Mutating a nanobody against a YokE-like PH domain-containing protein

The target was a YokE-like PH domain-containing protein from Bacillaceae.

Target sequence: MNRKITLQQDENVLSSLTGLFESFDGMQNVYFGDLFLTNKRIFVVSNKLINVKVSLWFEGEKVGNVGHSKLIVGEHRITVRWTYKGNLHHFMKTFQQLNVNA

Starting nanobody, numbered sequentially along the chain: EVQLLESGGGEVQPGGSLRLSCAASGFTVSSSFMSWYRQAPGKQREWVSTIGRRGTTYYAESVKGRFTISRDNAKNTLYLQMSSLRAEDTAVYYCAKQKSGIIIENGSGGAYWGQGTLVTVKP

A model of the two together, with the target as the first chain:
Amino acid sequence: MNRKITLQQDENVLSSLTGLFESFDGMQNVYFGDLFLTNKRIFVVSNKLINVKVSLWFEGEKVGNVGHSKLIVGEHRITVRWTYKGNLHHFMKTFQQLNVNA
Amino acid sequence: EVQLLESGGGEVQPGGSLRLSCAASGFTVSSSFMSWYRQAPGKQREWVSTIGRRGTTYYAESVKGRFTISRDNAKNTLYLQMSSLRAEDTAVYYCAKQKSGIIIENGSGGAYWGQGTLVTVKP
């Protein structure tokens, strides 16, 4: 099981990726690590060198995607630049199908 | 301006209980992701719990089942009810207003912070 993520009540991992991604919050940050898509959030975990654990909870946020590699959760944008493990198309389709705020 | 004032910290025996309060001004608590964090001496600040805008609650594994986050919208106040306290819960506890809906679990970015309230669980 995914020891990198602590699941909350009624939370399930639907897809995950390992790769290189950019996170934009006024500053461009590039990370290598894991993205977990659950029914409740995007959870970001960087590799061992940069120990970053971040949750982008969907509750009350506008969520969506731009093209086939950009995810938007509220004011935060994640661009998947390169995928090492996992299926980007499956990840993005699963996110789009959640339609958590439509 | 955002202001957060924590209270309710103190000394307690193992297995004891405390309730922390965070009086907020300059914004509406129910319109924000609100969190509690803690920082033990020599360690980085760590996420404890969050309450979302719709009232959904989230907890770190280490406190699940022992701590309860809540809010009183009429008083614009955030609470943390701590039960079954252990020595490893000793820390300065911080109230946080999250800036952008991003919850950093291992660090201190992305939020407005109070001054903290010390909780000491005696061995």

Every structure and binding outcome here was computed, and none was measured.

The first candidate was G52A/I103Y, and honestly, it looked like a big step backward in predicted binding. Gly52 in the binder's CDR2 had grazed target Glu59, while Ile103 in CDR3 had paired backbones with target Ser55 and rested against Trp57. The mutant could not be placed reliably. Crowding was plausible, but neither mutation could be singled out.

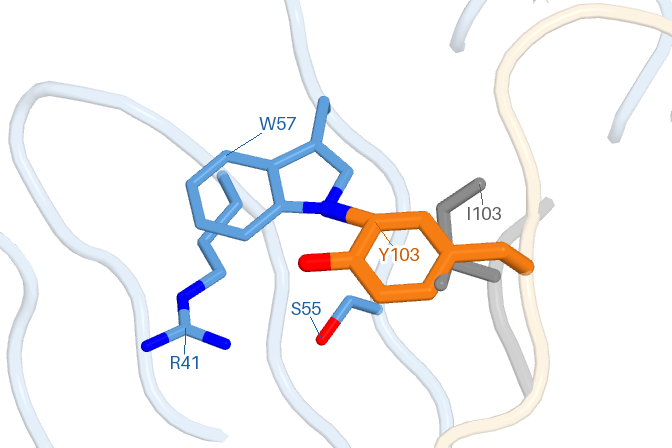
I103Y near target Arg41, Ser55 and Trp57, with the old side chain gray, the new one orange and target residues blue. Each close-up shows one of several predicted models, with close polar atoms joined by dashes; the description keeps to bonds found in a majority of the models.

G52H vs. the current lead, still the starting design: predicted advantage to the lead. His52 only brushed target Glu59 and Glu61. Binder Arg54 lost its backbone hydrogen bond and packing with target Glu59, settling against Gly60, and binder Tyr58 left target Gln8. The bulky ring probably disturbed CDR2.

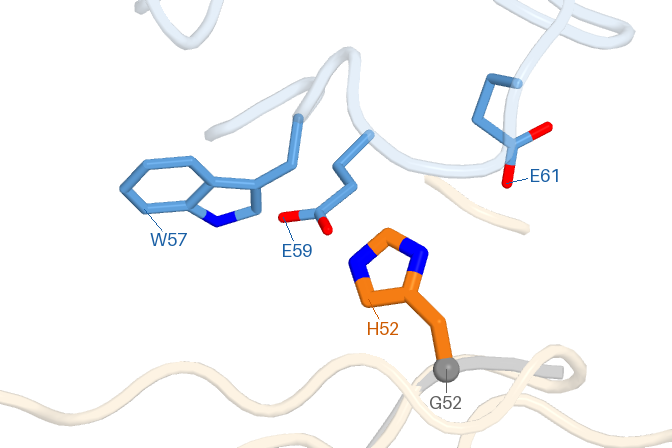
G52H near target Trp57, Glu59 and Glu61, with the old binder overlaid on the new pose.

With N106M, affinity was expected to decrease. Asn106 in CDR3 had hydrogen-bonded to the backbone of target Asn51 and Lys53. Methionine lay against both and made a main-chain bond with Lys53, but that apparently did not replace the amide's hydrogen bonds.

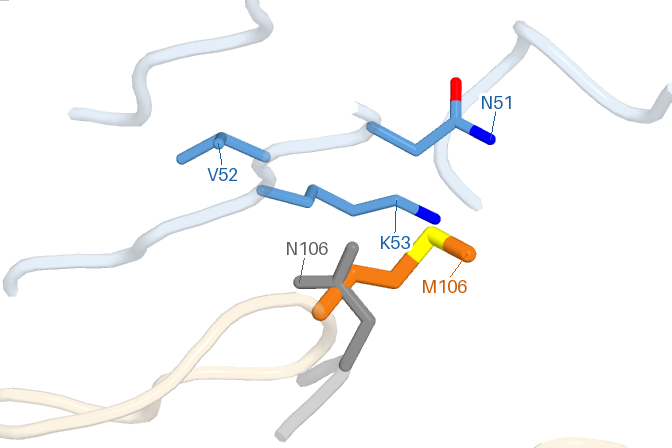
N106M beside target Asn51, Val52 and Lys53.

Honestly, F33L/Y58K looked like a major setback in the prediction, with no dependable bound arrangement. Phe33 in CDR1 and Tyr58 in CDR2 had both leaned on target Trp57, and the tyrosine had also hydrogen-bonded to target Glu59. Removing both rings may have stripped too much packing from that tryptophan.

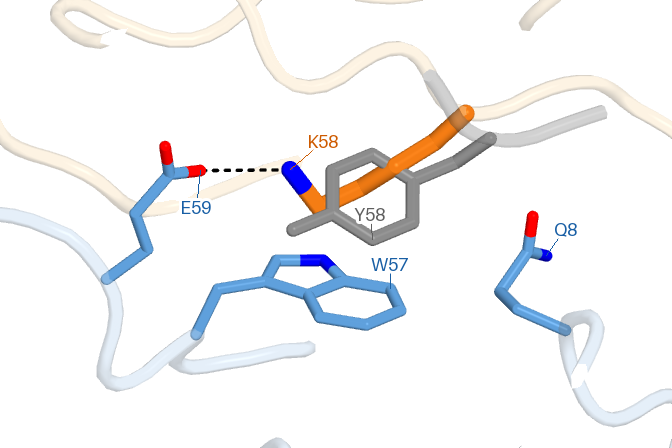
Y58K with target Gln8, Trp57 and Glu59.

N106D/G109S vs. the current lead: a large predicted advantage to the lead. No trustworthy complex emerged. Aspartate cannot donate hydrogen bonds to the target backbone as asparagine can, while binder Gly109, which had no consistent target contact, may have mattered for CDR3's shape.

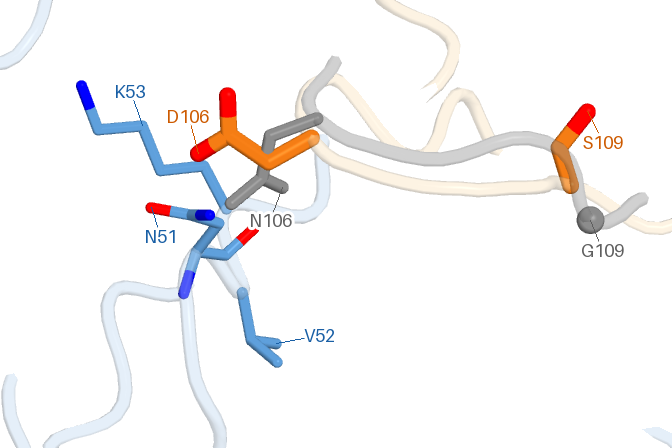
N106D/G109S with target Asn51, Val52 and Lys53.

With T56S, affinity was predicted to increase, and this candidate became the current lead. Thr56 in CDR2 had hydrogen-bonded to target Glu59. Serine kept that bond and added packing and a bond from its own backbone to the same glutamate. Dropping the methyl group probably let the loop sit closer.

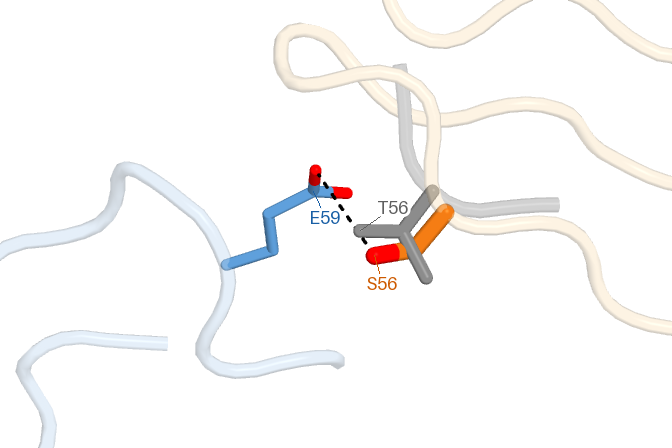
T56S next to target Glu59.

I102R honestly looked like an improvement in modelled binding, and it was carried forward. Ile102 in CDR3 had touched target Leu56 and His76. Arginine kept those contacts, reached target Val54 and formed a salt bridge with Asp25. Either reach or charge could have helped, and this comparison did not separate them.

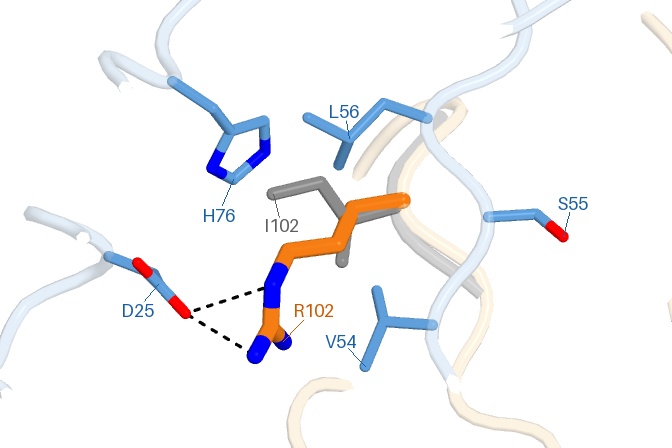
I102R among target Asp25, Val54, Leu56 and His76.

Y58H/R102L vs. the current lead: the prediction favored the lead. His58 still met target Gln8 and Trp57, and Leu102 kept target Val54, Leu56 and His76 while giving up Asp25. Elsewhere, binder Ile103 came off target Trp57, and binder Gly101 lost its backbone bond to target Glu61.

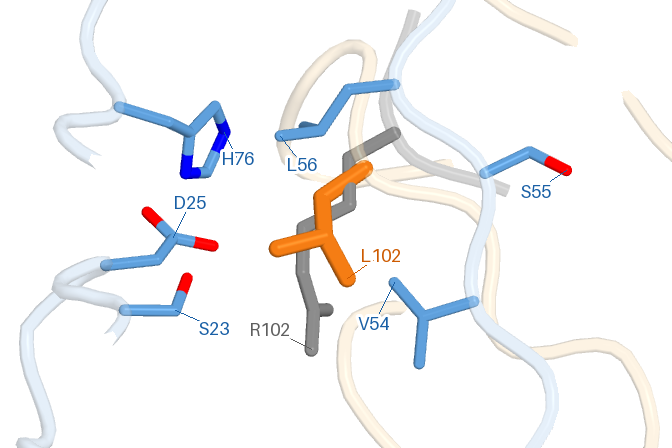
R102L with target Asp25, Val54, Leu56 and His76.

With R102L/I103V, affinity was expected to stay put, and the lead was unchanged. Leu102 lost the salt bridge to target Asp25 but covered the same patch. Val103 preserved isoleucine's backbone pairing with target Ser55 and its contact with Trp57. The salt bridge therefore seemed dispensable.

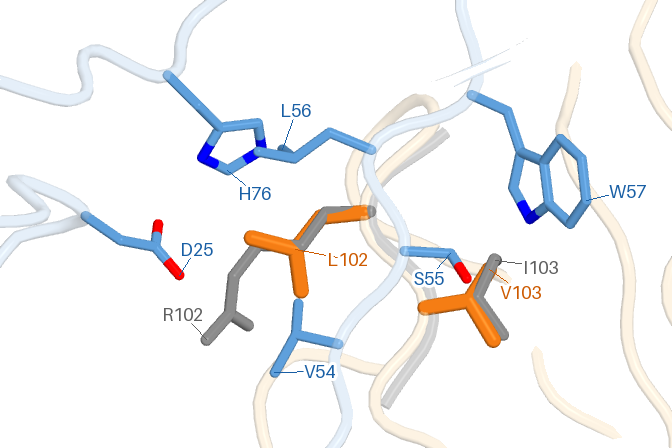
R102L/I103V near target Asp25, Ser55, Trp57 and His76.

Honestly, E105Y looked like a long step backward in predicted affinity. Glu105 in CDR3 had formed a salt bridge with target Arg41 and rested on Phe43. Tyrosine managed a hydrogen bond to Arg41 but lost Phe43, and neighboring binder Asn106 lost its bonds to the target backbone. A large neutral ring seemed poorly suited to this positively charged spot.

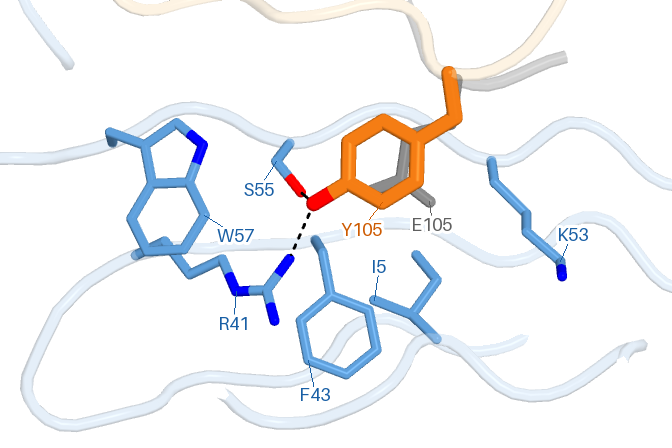
E105Y among target Arg41, Phe43, Lys53 and Ser55.

Y59T/E105D vs. the current lead: computed advantage to the lead. Thr59 in CDR2 retained the backbone bond to target Gln8. Asp105 formed a salt bridge with target Lys53 but lost Arg41, Phe43 and Ser55, and binder Phe33 left target Trp57. Aspartate was probably too short, although its effect was not isolated.

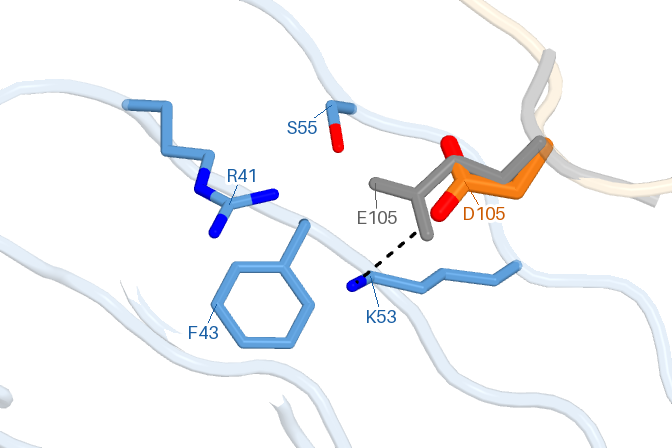
E105D with target Arg41, Phe43, Lys53 and Ser55.

With G55K/R102K, predicted affinity held about level, so neither mutation was kept. Lys102 reproduced arginine's salt bridge to target Asp25 and its packing on Val54, Leu56 and His76. Binder Lys55 lost glycine's backbone bond to target Glu59, at no evident net cost.

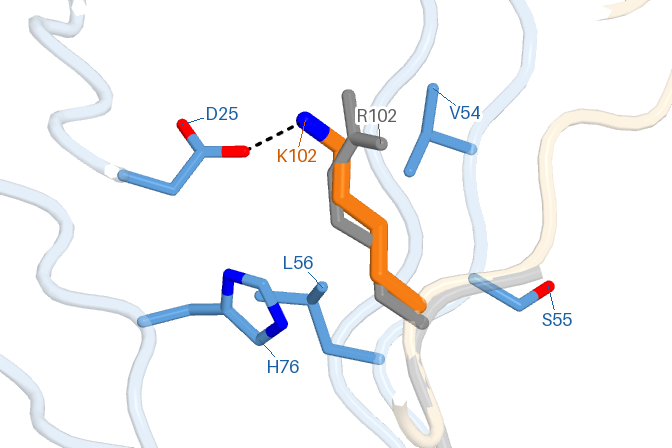
R102K beside target Asp25, Val54, Leu56 and His76.

R102L alone honestly looked like a wash in the prediction, and arginine stayed. Leucine lost target Asp25 but held Val54, Leu56 and His76, suggesting that covering this patch mattered more than charge. It also pointed to Y58H as the likely liability in Y58H/R102L.

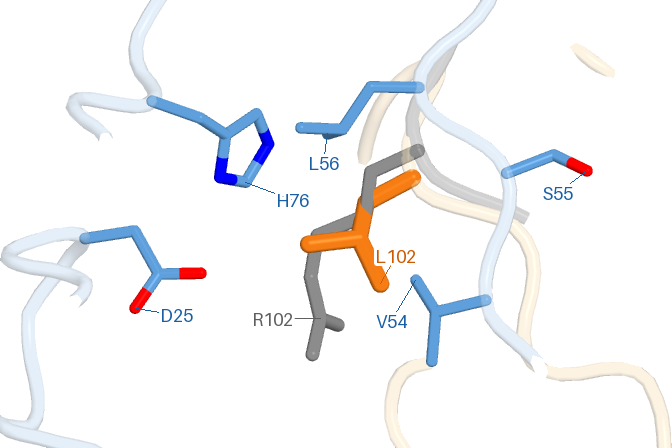
R102L near target Asp25, Val54, Leu56 and His76.

R102G/I103T vs. the current lead: modelled binding favored the lead. Gly102 scarcely reached the patch that arginine had covered. Thr103 kept the backbone pairing with target Ser55 but no longer lay against Trp57. Both mutations removed nonpolar contact, so either could have contributed.

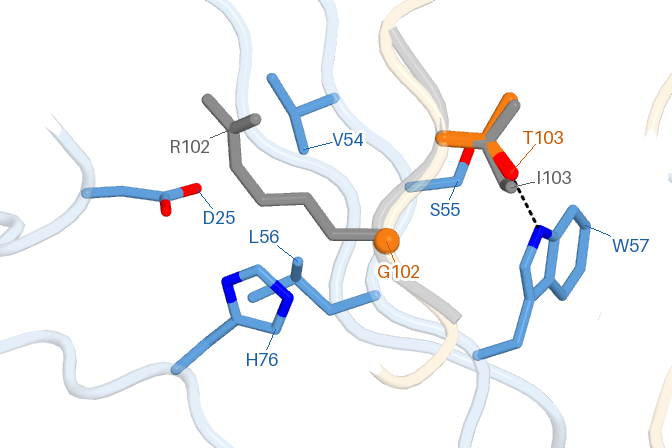
R102G/I103T with target Val54, Ser55, Leu56, Trp57 and His76.

With S100R, affinity was predicted to fall. Ser100 in CDR3 had hydrogen-bonded to target His76, and arginine traded that for salt bridges with target Glu61 and Glu75. The contacts alone did not explain the decline, though fitting a long side chain here may have strained the loop.

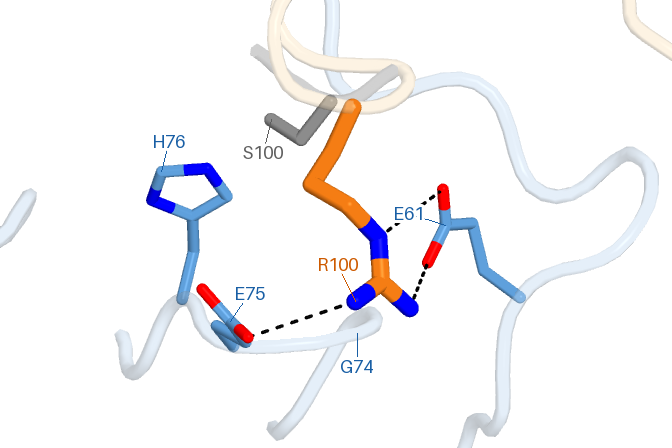
S100R near target Glu61, Glu75 and His76.

Honestly, S100G/I103V looked like a step forward in predicted binding, and it became the current lead. Gly100 gave up serine's bond to target His76, while Val103 kept hold of target Ser55 and Trp57. Binder Lys99 gained a backbone bond to His76, and binder Phe33 and Arg54 picked up target Glu61 and Gly60, respectively. Some contacts disappeared, including binder Glu105's bond to Ser55. Since I103V had seemed neutral alongside R102L, glycine may have let the loop resettle, but S100G was never tried alone.

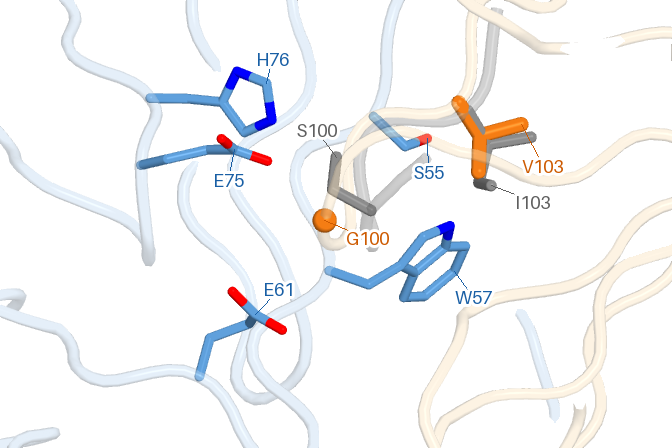
S100G/I103V among target Ser55, Trp57, Glu61, Glu75 and His76.

Y59F vs. the current lead: a predicted tie, so tyrosine stayed. Both residues bonded to target Gln8 through their backbone, which probably explained why the hydroxyl made little difference.

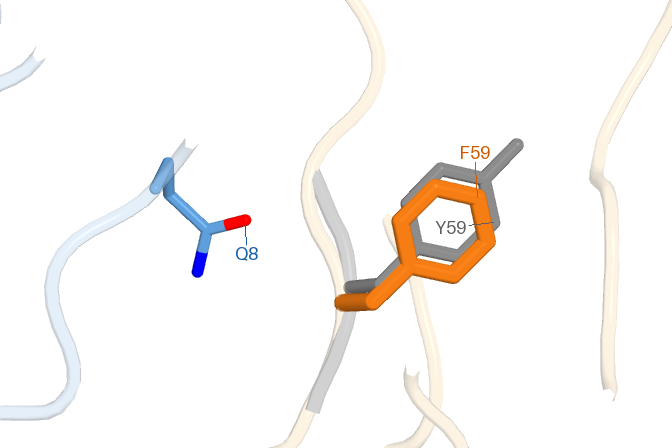
Y59F beside target Gln8.

With V103L, affinity was expected to drop. Leucine maintained the backbone pairing with target Ser55 but lost Trp57. Binder Ile104 also left target Val54, and binder Arg53 lost its backbone bond to target Glu59, although binder Tyr58 gained a bond there. Beta-branched valine and isoleucine favor extended strands and probably fitted against the tryptophan better.

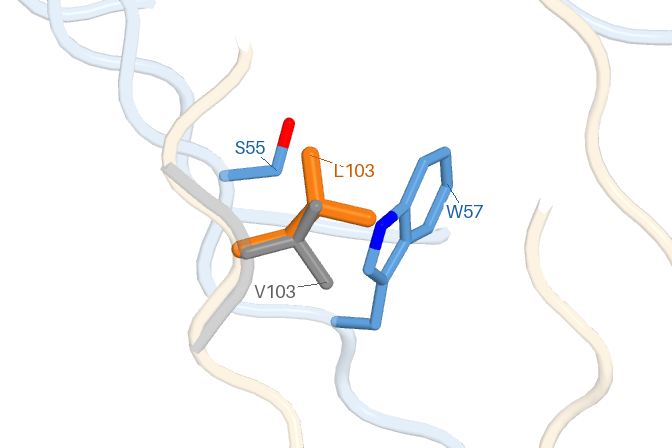
V103L next to target Ser55 and Trp57.

The best design overall was T56S/S100G/I102R/I103V, with a confidently modelled interface and far better predicted binding than the start.

Final sequence: EVQLLESGGGEVQPGGSLRLSCAASGFTVSSSFMSWYRQAPGKQREWVSTIGRRGSTYYAESVKGRFTISRDNAKNTLYLQMSSLRAEDTAVYYCAKQKGGRVIENGSGGAYWGQGTLVTVKP

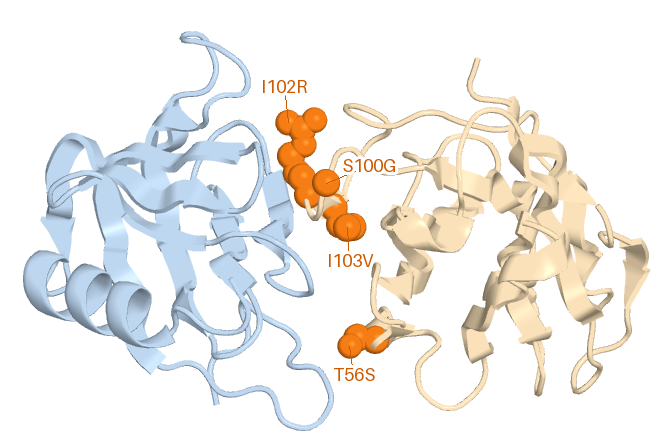
The final complex, with the target pale blue, the binder pale orange and the mutated side chains as orange spheres.

The predictions favored a CDR3 that paired its backbone with target Lys53, Ser55 and Trp57. Along that stretch, binder position 102 needed enough reach to cover target Val54, Leu56 and His76, with arginine, lysine or leucine all serving. Position 103 did best with nonpolar, beta-branched valine or isoleucine. Glutamate at 105 reached target Arg41, and asparagine at 106 bonded to the target backbone. Glycine at 100 was favored together with Val103.

Outside CDR3, the predictions favored the aromatic binder residues Phe33 and Tyr58 against target Trp57, and small Gly52 and Ser56 in the loop around target Glu59. Binder position 59 worked through its backbone and tolerated phenylalanine. They argued against bulk at 52 or 100, leucine at 103, and replacing Tyr58, Glu105 or Asn106. An added salt bridge was not in itself a sign of better predicted binding.